# Fitting a three-helix minibinder to an SRPBCC-family protein

## The starting design and its site

The target was an SRPBCC family protein from Streptomyces, possibly one domain of a longer chain. Proteins of this family typically fold around a cavity that can hold hydrophobic ligands.

Target sequence: MSSLIQHYKIECSPEKIWLLLEDGRRYLAAVMGSAPAQISAEWPQTGSTAHHGVTIGPVRSSALTVVRHSLAPRELRMEVRAGSLGTLGLDLDVRPWGDAALVTVQEYPLSPQGLYSFAQSLPLMLLLRGRHRGVLFEAEQSQLTRVQP

The binder was a 90-residue minibinder built from three helices.

Starting design: MLDLDDFDDEFREFIGRFDEFMDLAFRLKRYYENREDGGLSEEEARRIERRLRELKDRLLDFFDGAPEEYDEYFELFGAFFLAQFLARAQ

Predicted starting complex, target first:
């Protein structure tokens, strides 16, 4: 209902995109603006958590991200608990599209009901939208991050 | 920091709608938190809620249709309005 949904065709395989998501320190640093202070060793398995900041210009807030569902290399559903910025659902869906991937990023407020929750979450939703676009297209041009010849 | 002259007319209209949304959202929040004090009648609160739903729909439509060139604007705008929201929410 009150959600932002974006679709990106990324010229790399779903597995390469999933390698980006598996590198939780790099992924969260890129998307949230700061590297996590603590992140589960099993990230991004279901139940994984990360304690990190959210940085938007001069504004900084702390957050806890919880992985609610993870099915590699297709689905990652996260809950971002950002304190005064509210709680946000963040879902990524990765589907094959020939040699490319279709990545769907959906953001939605999870805070208690009402239009106040929308006003609270919207700045964060906008920021994450732009940062996800940037991070996904950079993955298209980078080498695999999990390299061990 | 934020200079409205750097934005086109369409984005400036969006800024105005978001600003109105913020103002009305805080007025409605105070109404529900301070019902005993009054300030707004129940009818006024319903009218504000209806306006907020209209503004929300227009804001979401703008975001869904916004070209990627607006991402930089959204980052700057988001930071500005986040600071305003936090200042009001103390």
């Amino acid at each position: 209902m009150s959600s932002l949904i974006q679709h990106y065709k990324i010229e790399c395989s779903p597995e390469k995109i999933w390698l980006l998501l598996e590198d939780g320190r790099r992924y969260l640093a890129a998307v949230m603006g700061s590297a996590p202070a603590q992140i589960s060793a099993e990230w991004p398995q279901t139940g994984s958590t990360a304690h990190h900041g959210v940085t938007i210009g001069p504004v900084r807030s702390s957050a806890l991200t919880v992985v609610r569902h993870s099915l590699a290399p297709r689905e990652l559903r996260m809950e971002v608990r950002a304190g005064s910025l509210g709680t946000l659902g963040l879902d990524l869906d990765v589907r094959p599209w020939g040699d490319a991937a279709l990545v769907t990023v959906q953001e939605y407020p999870l805070s208690p009901q009402g239009l106040y929750s929308f006003a609270q979450s919207l700045p964060l939703m906008l920021l994450l939208r732009g940062r996800h676009r940037g991070v996904l297209f950079e993955a298209e041009q980078s080498q695999l991050t999990r390299v061990q010849p | 920091m934020l200079d409205l002259d750097d934005f086109d007319d369409e984005f400036r209209e969006f800024i105005g709608r978001f600003d109105e949304f913020m103002d009305l959202a805080f007025r409605l929040k105070r109404y529900y938190e301070n019902r005993e004090d009054g300030g707004l009648s129940e009818e006024e609160a319903r009218r504000i809620e209806r306006r907020l739903r209209e503004l929300k729909d227009r804001l979401l439509d703008f975001f869904d249709g916004a070209p990627e060139e607006y991402d930089e604007y959204f980052e700057l705008f988001g930071a500005f309005f986040l600071a305003q929201f936090l200042a009001r929410a103390q």

The structures and binding outcomes described here were all computed; none was measured in a laboratory.

In its modelled pose, the binder lay mainly along the target's helical stretch from Leu115 to Arg133. Helix 1 of the binder set Phe18 and Phe21 against the target's Leu115, Phe118, Ala119, Leu122 and Pro123, while Phe26 and Lys29 met Tyr116. Helix 2 reached Leu115, Phe118 and the target's first strand at Leu4. Helix 3 placed Phe74 and Phe77 on Leu126, Leu82 and Leu86 near Leu85, and the acids Asp71 and Glu75 beside Arg133 and Arg131. Each step below changed one or two binder residues and was compared with the running best, at first this starting design.

## The outer faces of helices 2 and 3

The first step put glutamine in place of Arg53, a helix 2 residue lying against the target's Leu115. Predicted affinity held level, and the running best stayed as it was. Gln53 made only slight contact with Leu115, so the arginine's contact there probably contributed little.

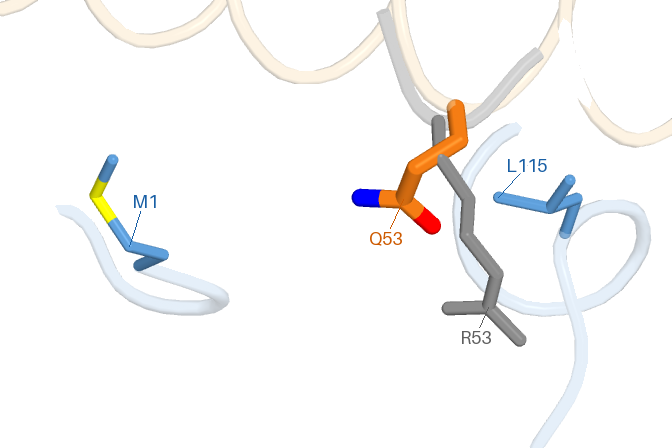
Arg53 to Gln on the binder, near the target's Leu115, with the old side chain in gray, the new one in orange and target residues in blue. Each close-up shows one of several predicted models, with close polar atoms joined by dashes; the discussion ignores those that don't recur across predictions.

The next step placed arginine at Glu68, at the start of helix 3, where the glutamate had rested against the target's Arg133. The variant scored on a par with the running best and was not carried forward. Arg68 still lay against Arg133, although two positive charges now sat close together. Repulsion would be expected, and the contacts do not show why it cost nothing.

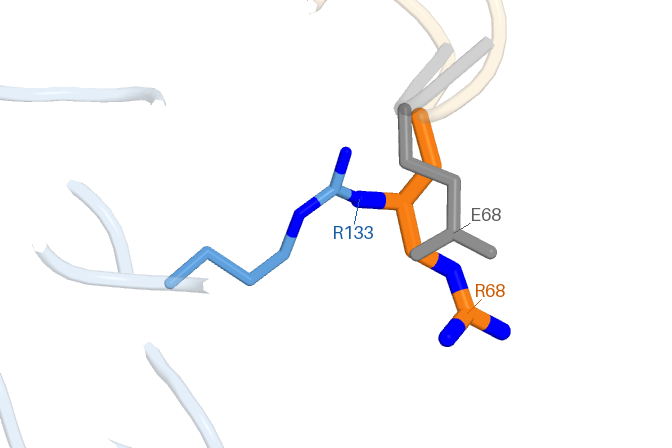
Glu68 to Arg on the binder, beside the target's Arg133.

Valine then took the place of Leu59, a helix 2 residue just grazing the target's Phe118. Again the prediction was essentially unchanged, and the running best stood. Val59 grazed Leu122 instead. A side chain with so little contact before or after probably has little influence on binding.

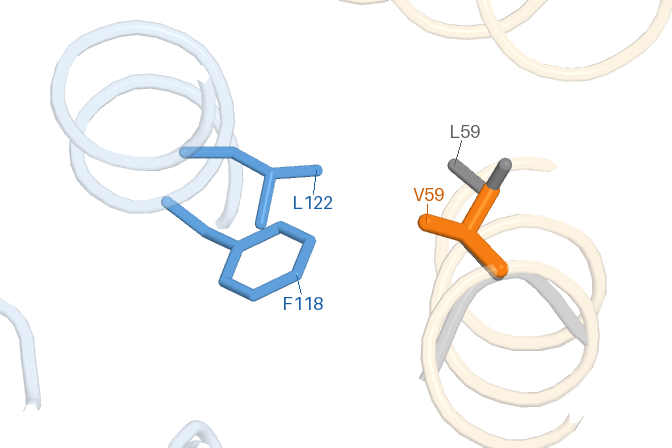
Leu59 to Val on the binder, near the target's Phe118 and Leu122.

Two substitutions came together in the fourth step: aspartate in place of Lys56 and tyrosine in place of Ala79. Lys56, on helix 2, had hydrogen-bonded to the target's Ser2 and covered Leu115 and Phe118; Ala79, on helix 3, had touched Ile56. The pair scored below the running best and was dropped. Its predicted placement was too uncertain for new contacts to be read. Aspartate reverses lysine's charge and is shorter, which may have hurt, but the pair cannot be separated.

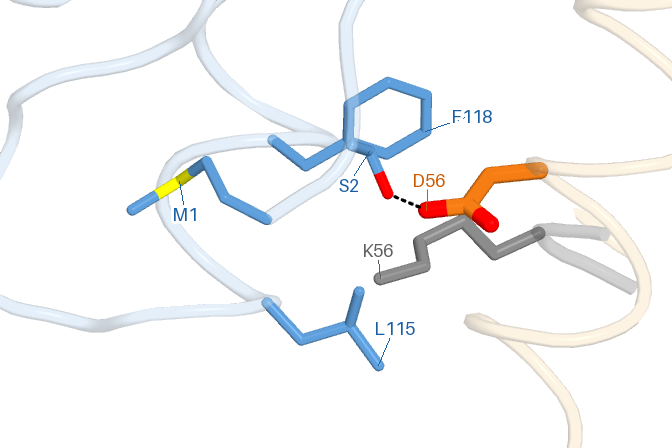
Lys56 to Asp on the binder, near the target's Ser2, Leu115 and Phe118.

## The Tyr116 contacts and the core of helices 1 and 2

The fifth step combined alanine in place of Lys29 with tryptophan in place of Phe85. Lys29, on helix 1, had lain along the target's Tyr116; Phe85, on helix 3, had met Tyr116, Ala119 and Gln120. Predicted affinity fell, and neither change was kept. No reliable pose emerged. Alanine is too small to replace lysine's reach, and tryptophan is bulkier than phenylalanine; either could have contributed.

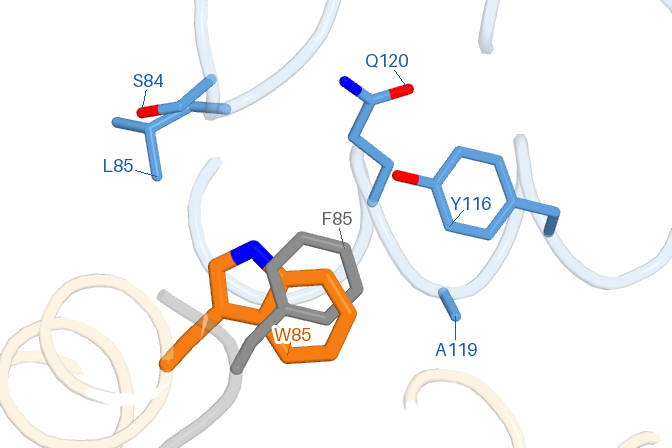
Phe85 to Trp on the binder, near the target's Tyr116, Ala119 and Gln120.

Next came methionine in place of Phe63, near the end of helix 2. The phenylalanine had nestled among the target's Leu4, Leu122 and Leu126, while its backbone hydrogen-bonded to Arg129. Predicted affinity rose, and Met63 entered the running best. It kept every one of those contacts. Nearby, Phe14 gained Leu126, the Asp64 side chain hydrogen-bonded to the backbone of Ile5, and the Asp64 backbone bonded to Gln6. These neighboring gains probably explain the improvement better than Met63's own contacts do.

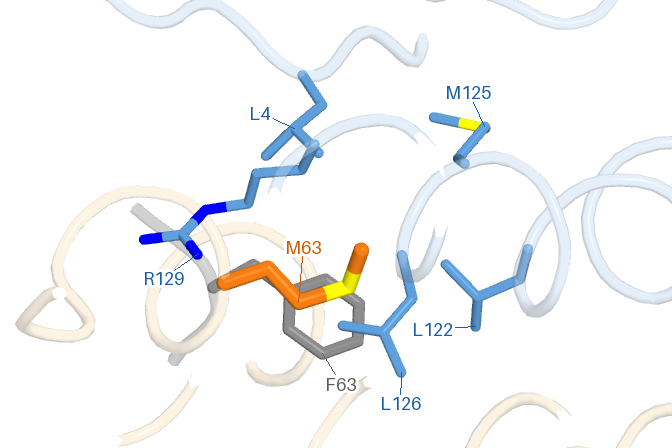
Phe63 to Met on the binder, among the target's Leu4, Leu122, Leu126 and Arg129.

The seventh step paired aspartate in place of Phe21 with glutamine in place of Gly78. Phe21, on helix 1, had covered the target's Phe118 and Ala119; Gly78, on helix 3, had made only slight contact with Pro123, Leu126 and Leu127. The variant scored far below the running best and was discarded. Its pose could not be trusted. A charged group facing a nonpolar surface is a likely cause, though the larger side chain at 78 may share the blame.

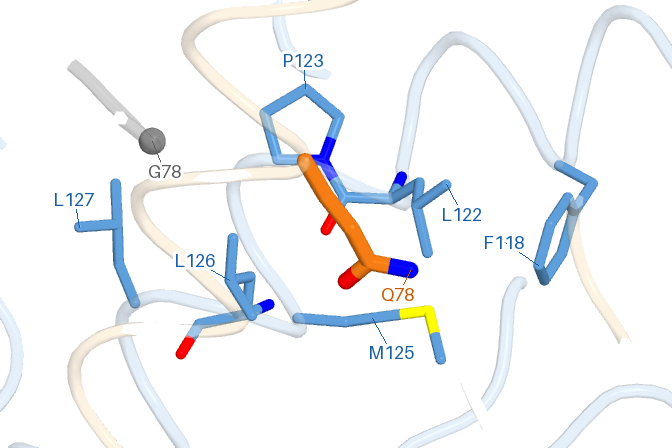
Gly78 to Gln on the binder, with the variant laid onto the earlier design's pose, near the target's Pro123, Leu126 and Leu127.

## From Tyr116 to the Asp64 corner

In the eighth step, histidine replaced Lys29 and valine replaced Leu86. Lys29 still lay on the target's Tyr116, and Leu86, near the end of helix 3, touched Ser84 and Leu85. Predicted affinity rose by a large margin, and both substitutions joined the running best. His29 stayed on Tyr116, and Val86 kept Leu85 but left Ser84. Phe18 gained Leu126, Phe21 gained Leu122 and Met22 gained Pro123, while Phe85 lost Ala119. Histidine's aromatic ring plausibly suits Tyr116, but the two changes were never tested apart.

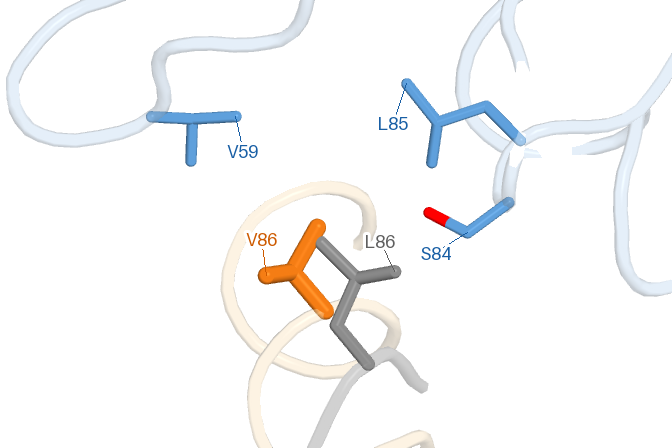
Leu86 to Val on the binder, near the target's Ser84 and Leu85.

The ninth step put methionine in place of Phe21 and valine in place of Phe85. Phe21 now covered the target's Phe118, Ala119 and Leu122; Phe85 met Leu85, Tyr116 and Gln120. The pair scored far below the running best and was rejected. Met21 lost Leu122, Val85 kept only Leu85, and Asp64 lost its contacts with Leu4, Ile5 and Gln6. Losing two aromatic rings probably weakened the nonpolar contact, in shares that cannot be assigned.

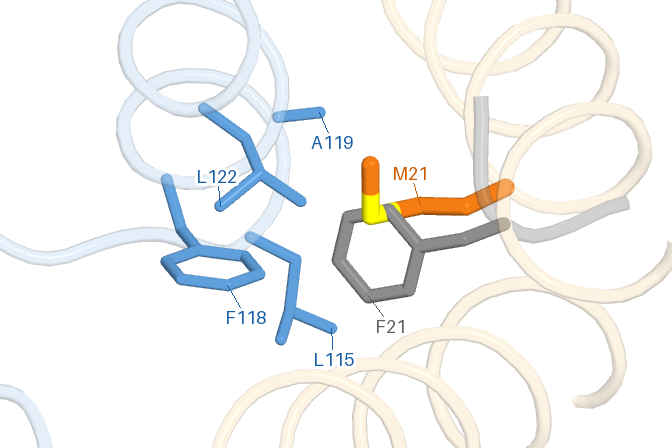
Phe21 to Met on the binder, near the target's Phe118, Ala119 and Leu122.

Asparagine alone replaced Asp64 in the tenth step. At the end of helix 2, the aspartate touched the target's Leu4, its side chain hydrogen-bonded to the backbone of Ile5, and its own backbone bonded to Gln6. Predicted affinity fell steeply, so Asp64 stayed. Asn64 kept all of these contacts and added a side-chain hydrogen bond to the backbone of Ser3. Elsewhere, Phe21 lost Leu122, Met22 lost Pro123 and Leu60 lost Leu4. The missing negative charge may matter, but the contacts do not account for so large a drop.

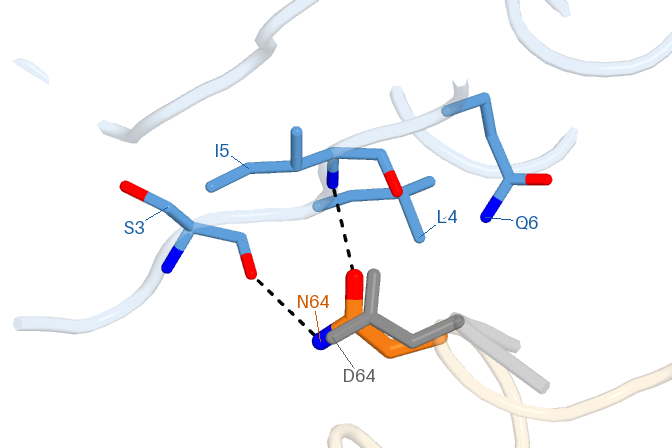
Asp64 to Asn on the binder, near the target's Ser3, Leu4, Ile5 and Gln6.

## Large side chains along helices 1, 2 and 3

The next step joined tryptophan in place of His29, on the target's Tyr116, to phenylalanine in place of Arg53, on Leu115. The result was a large predicted loss, and the running best was left alone. With no dependable pose, no new contacts could be read. Tryptophan's greater bulk may have been hard to fit, but the blame cannot be divided.

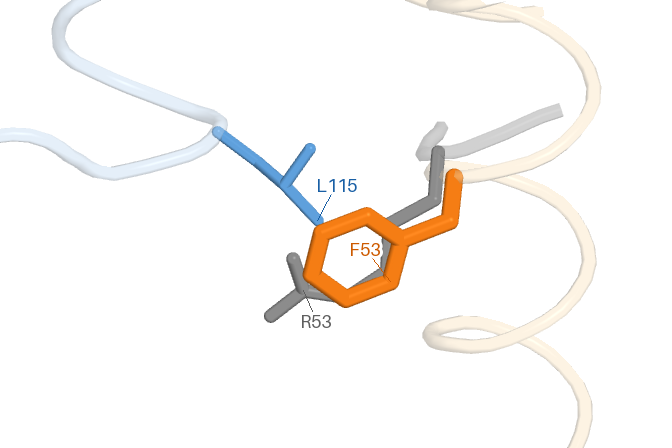
Arg53 to Phe on the binder, near the target's Leu115.

Threonine then replaced Phe74, which lay across the target's Leu126 and Arg129, while proline replaced Ala83, which only brushed Val59. Both are on helix 3. The variant scored far below the running best, and neither change was retained. The placement was again unreliable. Proline tends to disrupt a helix, a plausible cause, though the loss of Phe74's ring could also have counted.

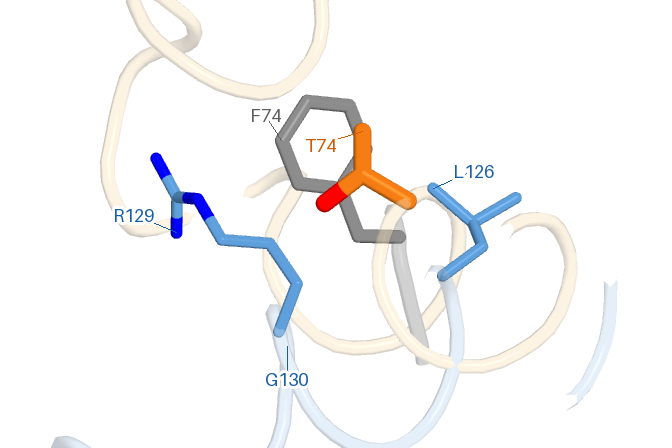
Phe74 to Thr on the binder, with the variant laid onto the earlier design's pose, near the target's Leu126 and Arg129.

The thirteenth step made two changes on helix 1: tyrosine in place of Phe18, which covered the target's Leu122 and Leu126, and alanine in place of Met22, which covered Ala119 and Pro123. Predicted affinity dropped heavily, and both originals stayed. Tyr18 gained a side-chain hydrogen bond to the backbone of Ala119 and touched Leu122 and Pro123, but lost Leu126. Ala22 only skimmed Ala119. The smaller nonpolar surface at 22 probably hurt, though Tyr18 may have contributed.

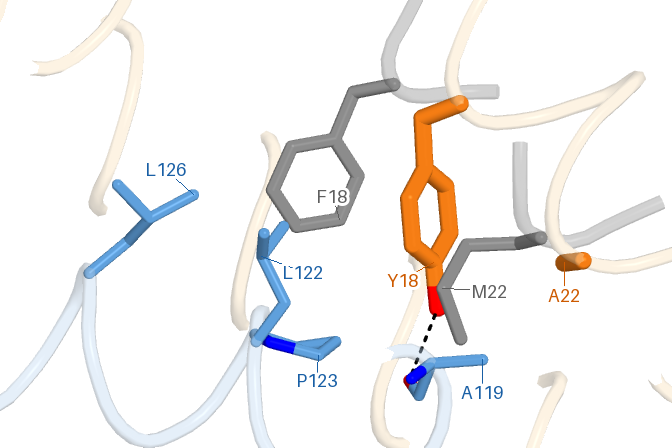
Phe18 to Tyr and Met22 to Ala on the binder, near the target's Ala119, Leu122, Pro123 and Leu126.

## The Leu115 and Leu85 edges, and back to the core

Tyrosine next replaced Arg53, beside the target's Leu115, and isoleucine replaced Leu82, a helix 3 residue against Leu85, Pro123 and Leu124. The pair scored above the running best, and both substitutions were carried forward. Tyr53 kept Leu115; Ile82 kept its three contacts and added Ile56 and Leu127. Lys56 also gained contact with Ser2, while Phe85 lost Leu85. Ile82's wider nonpolar contact is a likely source of the gain, but Tyr53 was not tested separately.

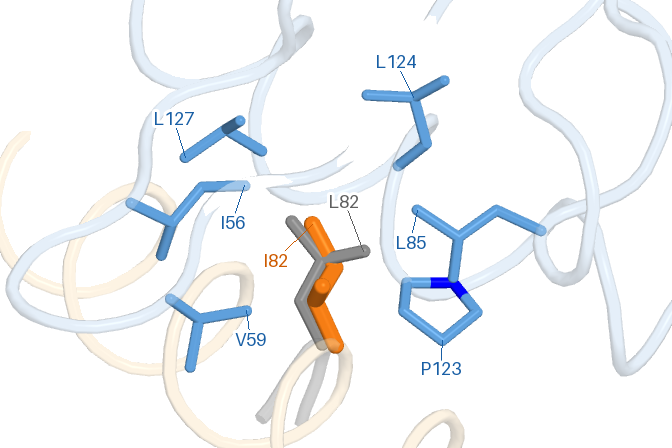
Leu82 to Ile on the binder, near the target's Ile56, Leu85, Pro123, Leu124 and Leu127.

The following step put valine in place of Met22, which rested on the target's Ala119 and Pro123, and lysine in place of Ala83, close to Val59. Predicted affinity fell far, and the running best survived. Val22 held no steady contact with the target, and Lys83 still only brushed Val59. Phe18 lost Leu126, Phe21 lost Leu122 and Glu75 lost Arg131. Valine's shorter side chain may explain part of this, with Lys83's share unknown.

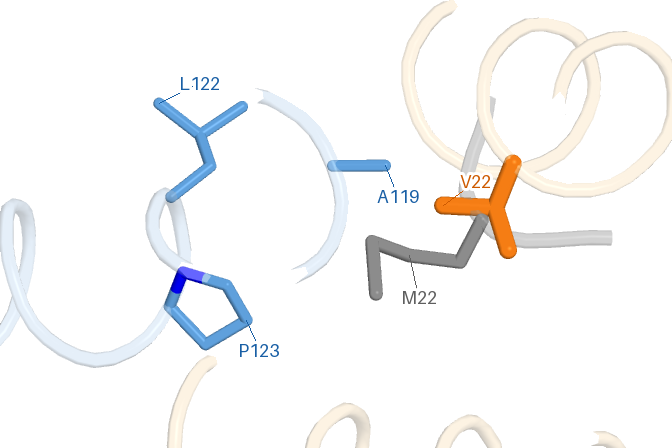
Met22 to Val on the binder, near the target's Ala119, Leu122 and Pro123.

The sixteenth step combined valine in place of Phe26, which lay on the target's Tyr116, with asparagine in place of Asp64, which held Leu4, Ile5 and Gln6 as before. It scored far below the running best and went no further. Val26 scarcely met Tyr116. Asn64 kept its contacts and again added Ser3, while Phe18, Phe21 and Met22 lost Leu126, Leu122 and Pro123 respectively. Asn64 alone had already brought a large predicted loss, so any added cost from losing the ring at 26 remains unclear.

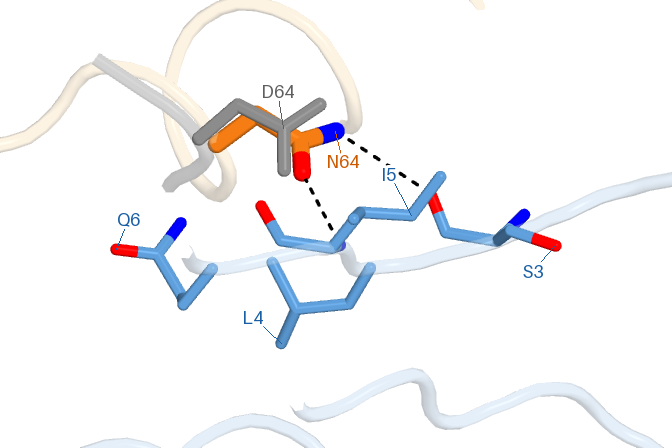
Asp64 to Asn on the binder, in the design also carrying Phe26 to Val, near the target's Ser3, Leu4, Ile5 and Gln6.

In the seventeenth step, glutamine replaced Lys56, which hydrogen-bonded to the target's Ser2 and covered Phe118, and leucine replaced Phe74, on Leu126 and Arg129. A large predicted drop followed, and neither substitution was kept. Gln56 held Phe118 but lost Ser2; Leu74 kept both its contacts; Phe18 lost Pro123. The lost hydrogen bond is one plausible cause, though leucine's lack of an aromatic ring cannot be excluded.

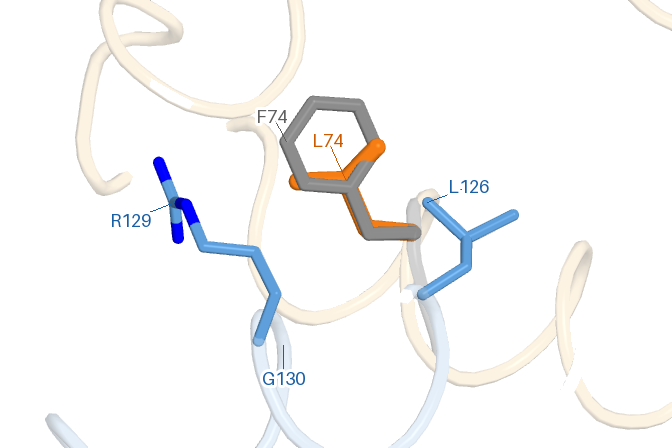
Phe74 to Leu on the binder, near the target's Leu126 and Arg129.

The overall best was therefore the design from the fourteenth step, with His29, Tyr53, Met63, Ile82 and Val86. It scored far above the starting design, and its modelled interface was confident.

Final design: MLDLDDFDDEFREFIGRFDEFMDLAFRLHRYYENREDGGLSEEEARRIERRLYELKDRLLDFMDGAPEEYDEYFELFGAFFIAQFVARAQ

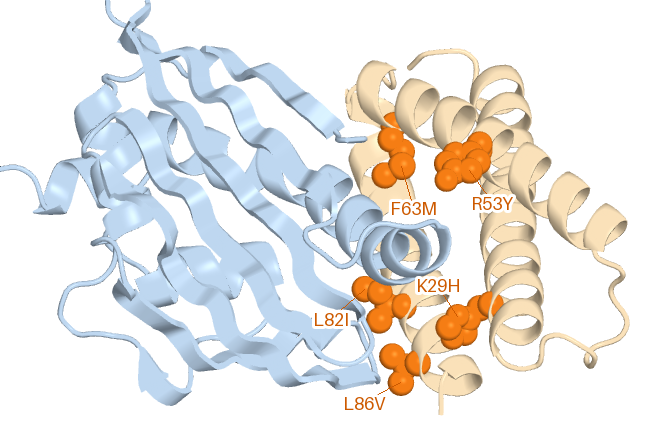
The whole final complex, with the target in pale blue, the binder in pale orange and the side chains that differ from the start shown as orange spheres.

## What this target wants from a binder

The predictions favor a broad nonpolar face against the target's helical stretch from Leu115 to Leu127. On helix 1, Phe18, Phe21, Met22 and Phe26 carry much of it; every variant at these positions lost heavily, though always with a second change present. Phe74 and Phe85 on helix 3 follow the same pattern. Met63 has firmer support, since it was tested alone and kept its contacts with Leu4, Leu122 and Leu126.

At position 29, histidine against Tyr116 appeared in a much better pair, while alanine and tryptophan appeared in failed ones. Ile82 and Val86 suit the patch around Leu85, again with credit shared. Position 53 looks more tolerant: glutamine alone changed nothing, tyrosine came with a gain, and phenylalanine with a loss. Single changes at 59 and 68 also had little effect.

Near the target's first strand, the predictions favor keeping Asp64, because asparagine alone was costly even with its contacts intact. Lys56, bonded to Ser2, also seems worth keeping, since aspartate and glutamine both appeared in weaker pairs. Asp71 and Glu75 form salt bridges with the target's arginines, but neither was varied.

The predictions advise against aspartate at 21, against shrinking Met22, and against proline at 83, with the caution that each was tested only alongside another change.